Substitutions in a minibinder against a Pseudomonas putative quinol monooxygenase

The target is a putative quinol monooxygenase from Pseudomonas.

Target sequence: MAIECVNTIEIQLPACRSDVFAEYAQAHVLRLQRSPGCLDYVLARSSQVEHRWWLNGYWQSKALMESSFDGEAMAELLDDLIQNGATLSFGSFAPMAKAHGR

Starting binder sequence: SIMDELLDRLEEKLKAGDYEGAEEALVKIIRELIIPQMRRVMGNGLPASEAAEELIKDLQEKLKNIKKVTLEDLEEIKERIKRVMQ

Folding the sequences together gives this model.
């Protein structure tokens, strides 16, 4: 299946909450990966800014990506992040066509 | 409206002294009202709304001490939410 849409969630956490998030974030990632239309969901820690993470979702369609924000997995993640004082930023992207493997 | 229902629930919990319920209601307001509005602005290629970002930050501070949120604070919160949702 081709990737039609990519979403990003940039997460900045207070220092006291950052290590705790790393411990439970994988459970959130696994639940997000089960979302309809999700091809993958990846958690990455920033190598440049302390206590900053990125969650990147890769989707079959923009409609399915948008629907995921109404889903239970996203609600659980966002509630956790809100309660832990996260600063959040959201992005949505259409990937460029791949140059090989046609 | 969904906005009125969520705000009424927060008010109900605060008036009842149900601070755990008030926290849950406020988190739900942020997740269901403010974040979607913030995402809508960013999805159109515009920077995130400063008003929405400031509101979330202020509400997160109130979550730390929900029992100190007065009914006057609640009135201000309702007005700020309504402005962000315009």
């Amino acid at each position: 299946m081709a990737i039609e849409c990519v979403n990003t969630i940039e997460i900045q956490l207070p220092a006291c909450r950052s290590d705790v998030f790393a411990e439970y974030a994988q459970a959130h990632v696994l639940r997000l990966q089960r979302s309809p239309g999700c091809l993958d969901y990846v958690l990455a820690r920033s190598s440049q800014v302390e206590h900053r993470w990125w969650l990147n979702g890769y989707w079959q369609s923009k409609a399915l990506m948008e629907s995921s924000f109404d889903g239970e997995a996203m609600a659980e993640l966002l509630d956790d992040l809100i309660q832990n004082g996260a600063t959040l930023s959201f992005g949505s992207f259409a990937p460029m066509a791949k140059a090989h493997g046609r | 409206s969904i906005m009125d229902e969520l705000l009424d629930r927060l008010e109900e919990k605060l008036k009842a002294g149900d601070y755990e319920g008030a926290e849950e209601a406020l988190v739900k307001i942020i997740r269901e009202l403010i974040i979607p509005q913030m995402r809508r602005v960013m999805g159109n290629g515009l920077p995130a709304s400063e008003a929405a970002e400031e509101l979330i930050k202020d509400l997160q501070e109130k979550l730390k001490n929900i029992k100190k949120v007065t009914l006057e604070d609640l009135e201000e919160i309702k007005e700020r939410i309504k402005r962000v949702m315009q």

All structures and effects described here come from computation, not experiment.

Round 1. Do Arg39 to His and Gln60 to Leu make a better binder than the parent sequence, the best design so far?

Prediction: No, a far poorer one, so the parent sequence stays. Arg39, in the binder's second helix, forms a salt bridge with target Glu66 and lies against Phe69 and Phe90. Gln60, in the third helix, hydrogen-bonds to the target backbone at Ile82 and Ala86 and touches Gly85. The variant cannot be placed reliably, perhaps because histidine is too short for the salt bridge or because leucine's side chain cannot hydrogen-bond.

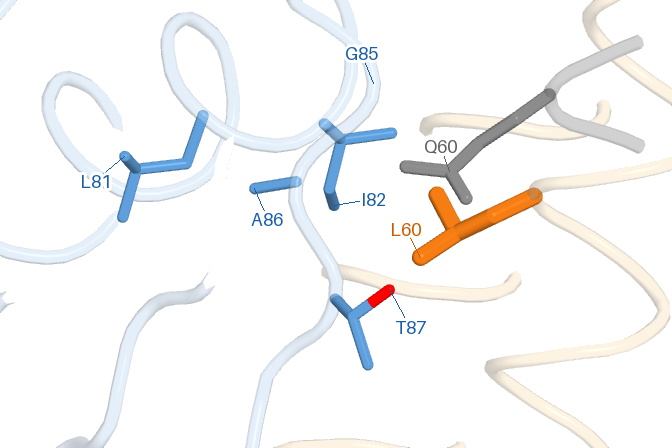
Gln60 to Leu near target Ile82, Gly85 and Ala86, with the old side chain gray, the new one orange and target residues blue. In every panel, a dashed line is a polar contact in that particular model; some don't hold up in repeat predictions, and the text doesn't count them.

Round 2. Do Val27 to Asn and Arg31 to Phe leave the binder's affinity intact?

Prediction: No, it drops sharply, and no dependable pose emerges. Both positions lie in the second helix. Val27 rests against target Asp79, Ile82 and Gln83, while Arg31 runs along Ala75 and Leu78 and pairs with Asp79. Asparagine makes a nonpolar contact polar and phenylalanine removes the charge, so either could be responsible.

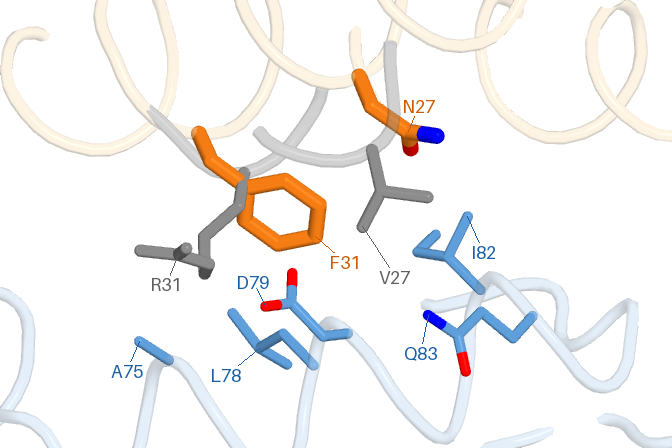
Val27 to Asn and Arg31 to Phe beside target Leu78, Asp79 and Ile82.

Round 3. For binding, is the variant with Asp58 to Glu and Gln60 to Leu an upgrade or a downgrade?

Prediction: A large downgrade, with no trustworthy placement. Asp58, in the binder's third helix, has no lasting target contact, and glutamate keeps its charge. Suspicion therefore falls on the loss of Gln60's hydrogen bonds.

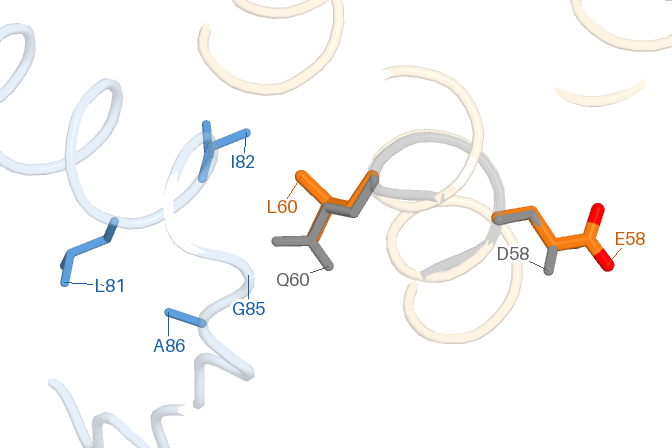
Asp58 to Glu and Gln60 to Leu, overlaid on the parent pose near target Ile82 and Ala86.

Round 4. Do Met42 to Gln and Leu59 to Ile push affinity up or down?

Prediction: Up, and this variant becomes the parent sequence. Met42, in the second helix, lies against target Ser89 and Phe90. Glutamine keeps those contacts and adds hydrogen bonds to Ser89 and the Phe90 backbone, as suits an amide beside a strand. That may explain the gain, although third-helix position 59, without steady target contact before or after, could contribute indirectly.

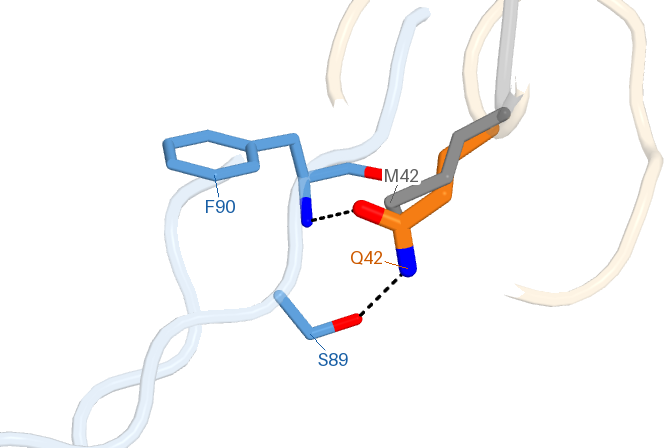
Met42 to Gln beside target Ser89 and Phe90.

Round 5. Determine whether binding rises after Gln42 to Met and Gln60 to Leu.

Prediction: No, it falls steeply, and the pose is uncertain. The binder gives up the amides that bond to target Ser89 and Phe90 and to Ile82 and Ala86. Since the starting design accommodates Met42, Leu60 is the likelier cause.

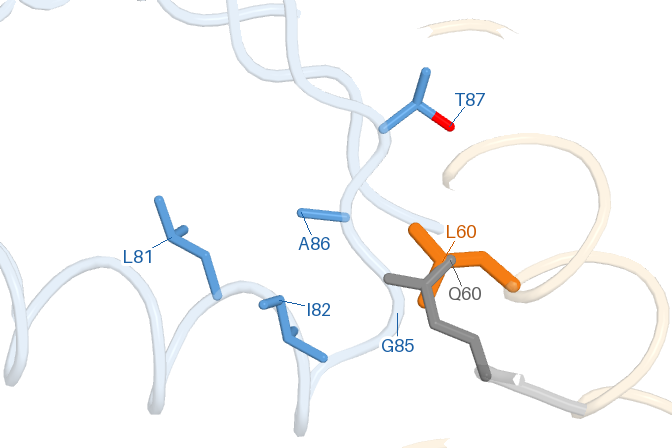
Gln60 to Leu near target Ile82, Gly85 and Ala86.

Round 6. Is the version with Val27 to His and Leu63 to Glu a better binder than the parent sequence?

Prediction: No, it is much poorer and has no reliable pose. Histidine puts a bulky polar ring where valine meets target Ile82. Leu63, in the binder's third helix, only grazes that isoleucine, but a charge there could disfavor the nonpolar contact or disturb the binder's own packing.

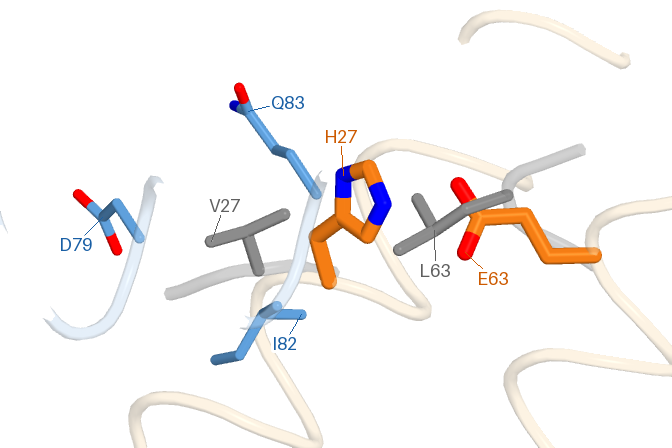
Val27 to His and Leu63 to Glu near target Asp79, Ile82 and Gln83.

Round 7. Does affinity survive Ile34 to Leu and Gln60 to Leu?

Prediction: No, it drops heavily, leaving the binder's placement unresolved. Ile34, in the second helix, makes no steady target contact in the parent sequence, and leucine is a mild replacement. The missing Gln60 hydrogen bonds are again the simpler explanation.

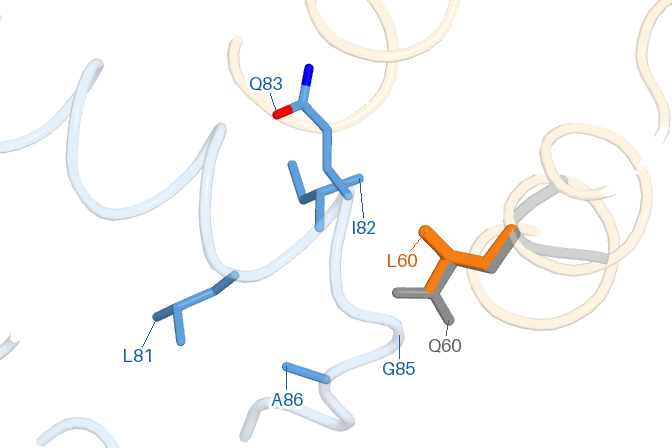
Gln60 to Leu, overlaid on the parent pose near target Ile82 and Ala86.

Round 8. Are Ile35 to Leu and Arg39 to Lys an upgrade or a downgrade?

Prediction: A large downgrade. Ile35, in the second helix, touches target Leu78, Ile82 and Phe90, and leucine trades Ile82 for Leu88. Arg39 in this parent sequence lies against target Phe69 and Phe90, but lysine retains only Phe90. Both substitutions conserve chemistry, which suggests that shape matters on this nonpolar surface.

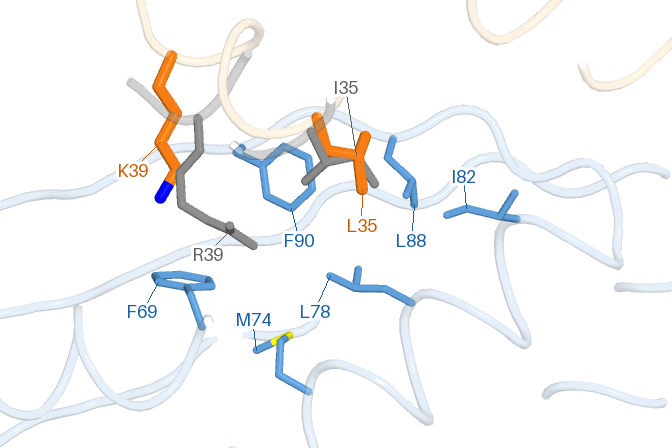
Ile35 to Leu and Arg39 to Lys among target Phe69, Ile82, Leu88 and Phe90.

Round 9. Which way do Arg39 to Tyr and Gly43 to Tyr push affinity?

Prediction: Far down. Tyr39 keeps the contacts with target Phe69 and Phe90. Gly43, in the second helix, has no steady contact, whereas Tyr43 reaches target Phe69, Phe90, Gly91 and Ser92. The contacts do not explain the loss, though two large rings might crowd the site.

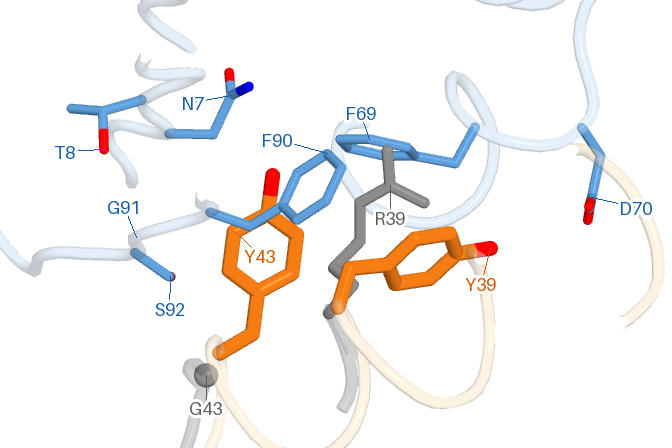
Arg39 to Tyr and Gly43 to Tyr near target Phe69, Phe90 and Ser92.

Round 10. Determine whether binding rises after Ile35 to Thr and Gln42 to His.

Prediction: No, it falls, and the binder shifts. The smaller, polar Thr35 only brushes target Phe69, Asp70 and Leu78. His42 meets target Met65 and Ser92, without glutamine's hydrogen bonds. Binder Ile34 moves onto target Leu78, Ile82 and Phe90, apparently too little compensation, as binder Arg39 also leaves Phe90 and Gln60 leaves Gly85.

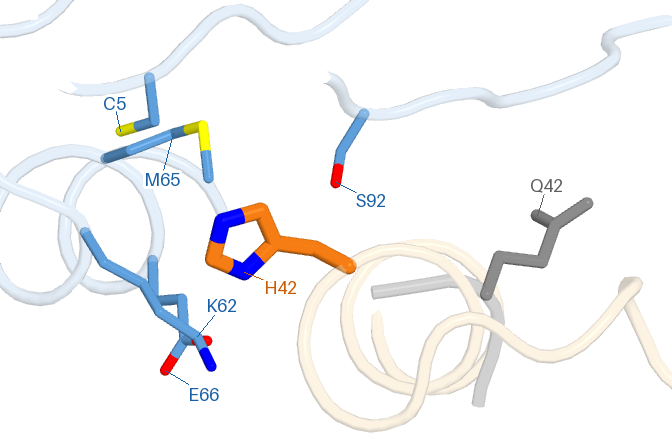
Gln42 to His near target Met65 and Ser92, with the old binder overlaid on the new pose.

Round 11. Do Arg31 to Tyr and Gln42 to Leu give a better binder than the parent sequence?

Prediction: No, a far poorer one that cannot be positioned with confidence. Tyrosine cannot form the salt bridge with target Asp79, and leucine cannot reproduce the hydrogen bonds to Ser89 and Phe90. Because nonpolar methionine is tolerated at binder position 42, the lost arginine seems more damaging.

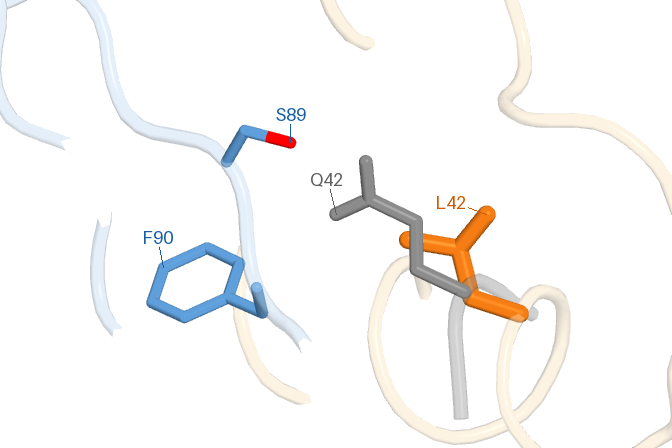
Gln42 to Leu, overlaid on the parent pose beside target Ser89 and Phe90.

Round 12. Do Ile35 to Val and Met38 to Tyr leave affinity intact?

Prediction: No, it drops greatly. The shorter Val35 keeps target Phe90 but loses Leu78 and Ile82. At second-helix position 38, tyrosine touches Phe90 as methionine does, and binder Lys57 gains a hydrogen bond to target Thr87. Thinner nonpolar packing or an ill-fitting ring could outweigh that bond.

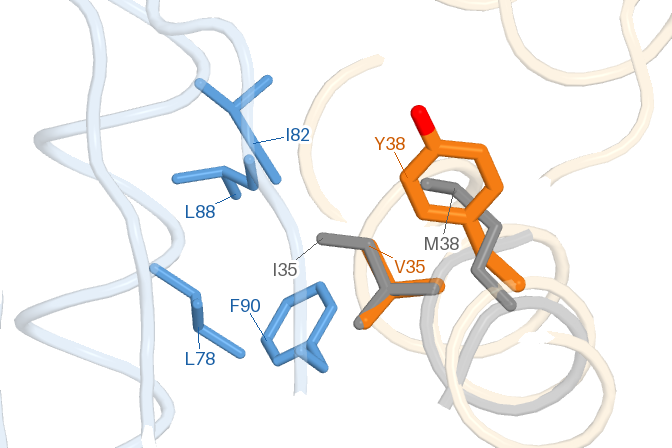
Ile35 to Val and Met38 to Tyr near target Leu78, Ile82 and Phe90.

Round 13. Is the variant with Arg31 to Ile and Gln60 to Met an upgrade or a downgrade?

Prediction: A severe downgrade, without a credible pose. Methionine has roughly glutamine's reach but lacks the amide that engages target Ile82 and Ala86, and isoleucine offers no charge to Asp79. Either loss might suffice.

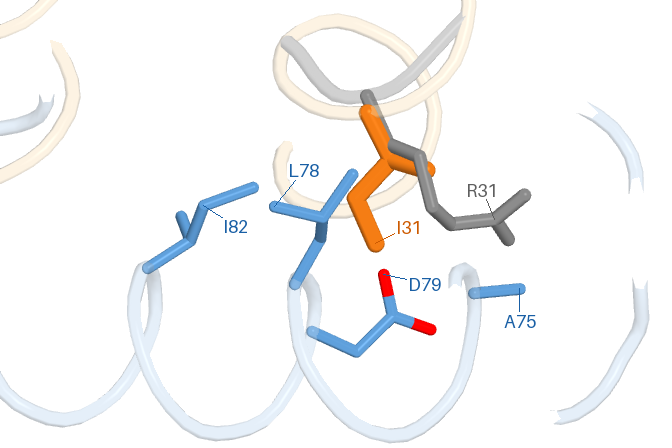
Arg31 to Ile, overlaid on the parent pose near target Ala75, Leu78 and Asp79.

Round 14. Do Val27 to Asp and Gln60 to Trp move affinity up or down?

Prediction: Sharply down, and the pose is in doubt. Asp27 would bring a negative charge beside target Asp79, inviting repulsion. Tryptophan is probably too bulky and rigid to follow glutamine to the target backbone around Gly85.

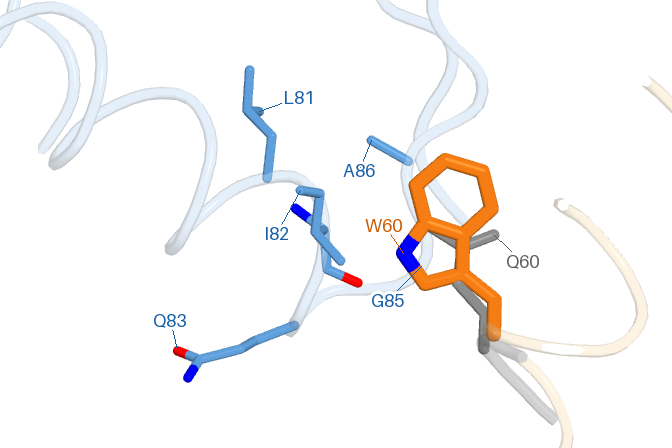
Gln60 to Trp, overlaid on the parent pose near target Ile82, Gly85 and Ala86.

Round 15. Determine whether binding rises after Ile35 to Asp and Gln60 to Ser.

Prediction: No, it falls a long way, and the binder slides. Asp35, a poor match for a nonpolar patch, merely skims target Leu78. Ser60 is polar but seemingly too short, just grazing target Ala86 without the hydrogen bonds. Binder Arg31 and Ile34 gain contact with target Ile82, and Ile34 with Phe90, but Val27 and Arg31 lose their packing against Asp79, and Arg39 leaves Phe69.

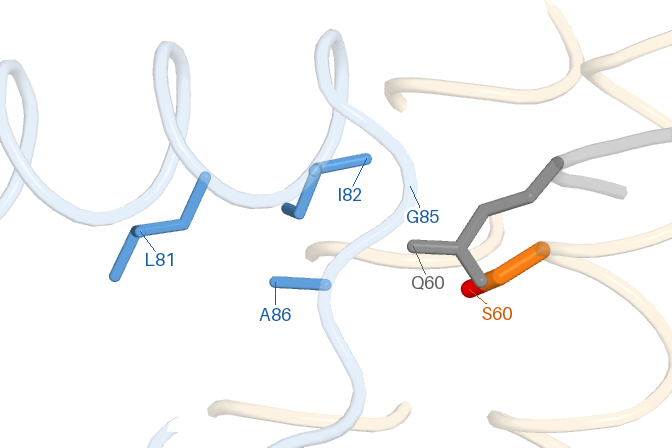
Gln60 to Ser near target Ile82 and Ala86.

Round 16. Is the version with Arg39 to His and Gln42 to Met a better binder than the parent sequence?

Prediction: Yes, and it becomes the new parent sequence. The pose shifts, and His39 leaves target Phe90 to sit against Glu66, Phe69 and Asp70, hydrogen-bonding to Asp70. Met42 gives up glutamine's bonds but spreads over target Asn7, Phe69, Phe90, Gly91 and Ser92, with its backbone bonding to Ser92. Binder Ile34 now covers target Leu78, Ile82 and Phe90, while Ile35 keeps only Leu78. The compact polar ring and flexible nonpolar chain may suit this pose together. Round 1 also has His39 and Met42, which points to Leu60 as the trouble there, although position 59 differs too.

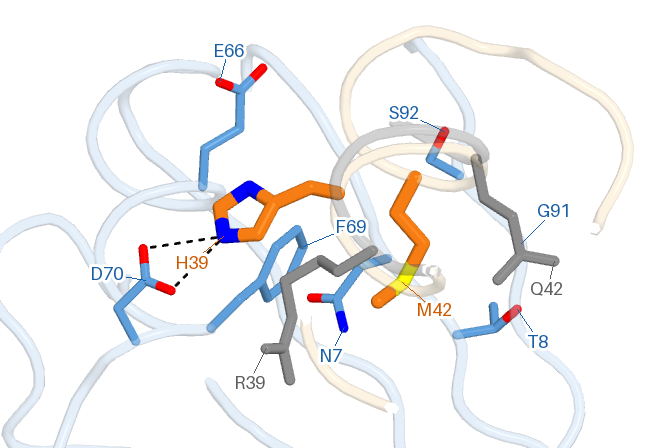
Arg39 to His and Gln42 to Met near target Phe69, Asp70 and Ser92, with the old binder overlaid on the new pose.

Round 17. Is affinity preserved after Gln60 to Leu and Val69 to Ile?

Prediction: No, it drops steeply, and no reliable pose remains. Val69 sits in a binder loop without steady target contact. Gln60 still bonds to target Ile82 and Ala86 in the shifted pose, so its loss is the probable cause.

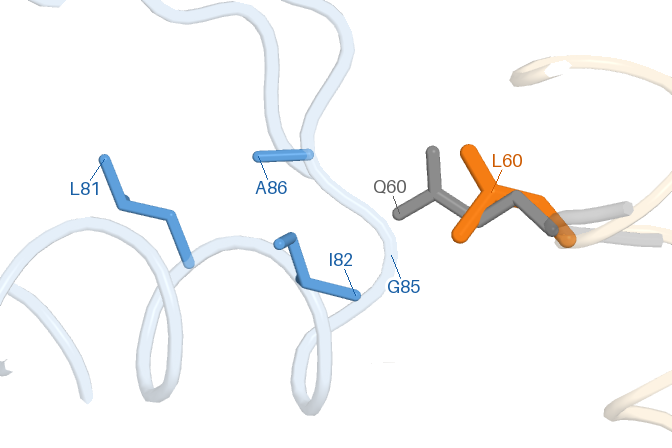
Gln60 to Leu, overlaid on the parent pose near target Ile82 and Ala86.

Round 18. Do Arg31 to Ile and Ile35 to Leu amount to an upgrade or a downgrade?

Prediction: A large downgrade, with uncertain placement. Ile35 now touches only target Leu78, while Arg31 retains its salt bridge with Asp79. Losing that charge pair is a plausible cause, but Leu35 also features in the decline of round 8.

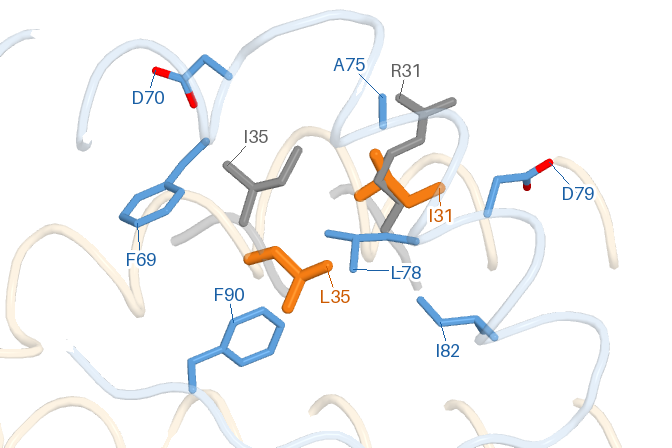
Arg31 to Ile and Ile35 to Leu near target Leu78, Asp79 and Ile82.

The best design comes from round 16 and is predicted to bind better than the start, with a confidently modelled interface. Position 42 is methionine again, so the net substitutions are Arg39 to His and Leu59 to Ile.

Final binder sequence: SIMDELLDRLEEKLKAGDYEGAEEALVKIIRELIIPQMHRVMGNGLPASEAAEELIKDIQEKLKNIKKVTLEDLEEIKERIKRVMQ

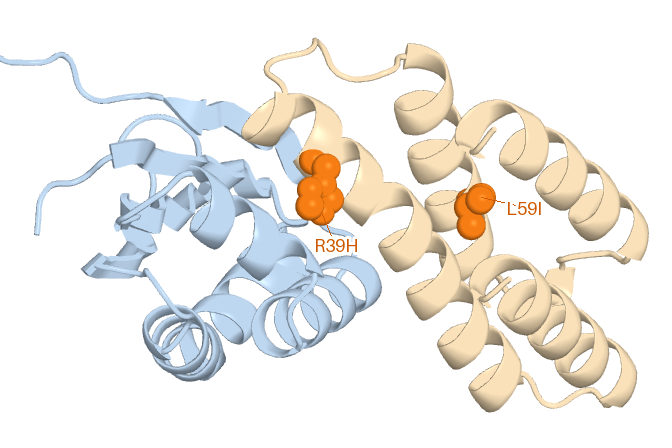
The final complex, with the target pale blue, the binder pale orange and side chains that differ from the start as orange spheres.

The predictions favor a nonpolar binder face with polar anchors at its edges. Binder Val27, Ile30, Ile34, Ile35, Met38, Val41 and Met42 cover the target patch around Phe69, Leu78, Ile82 and Phe90. Arg31 supplies a long, positive side chain for target Asp79, and Gln60 an amide that reaches the backbone of Ile82 and Ala86. Binder His39, bonding to target Asp70, is favored alongside Met42, while Gln42 suits the earlier pose with Arg39. Binder Gly43 adds a backbone hydrogen bond to target Lys62.

The predictions argue against replacing binder Arg31 or Gln60, putting polar groups at 27, shortening or reshaping Ile35, and placing tyrosine at 38, 39 or 43. Every round changes two residues, so each single-position preference remains an inference.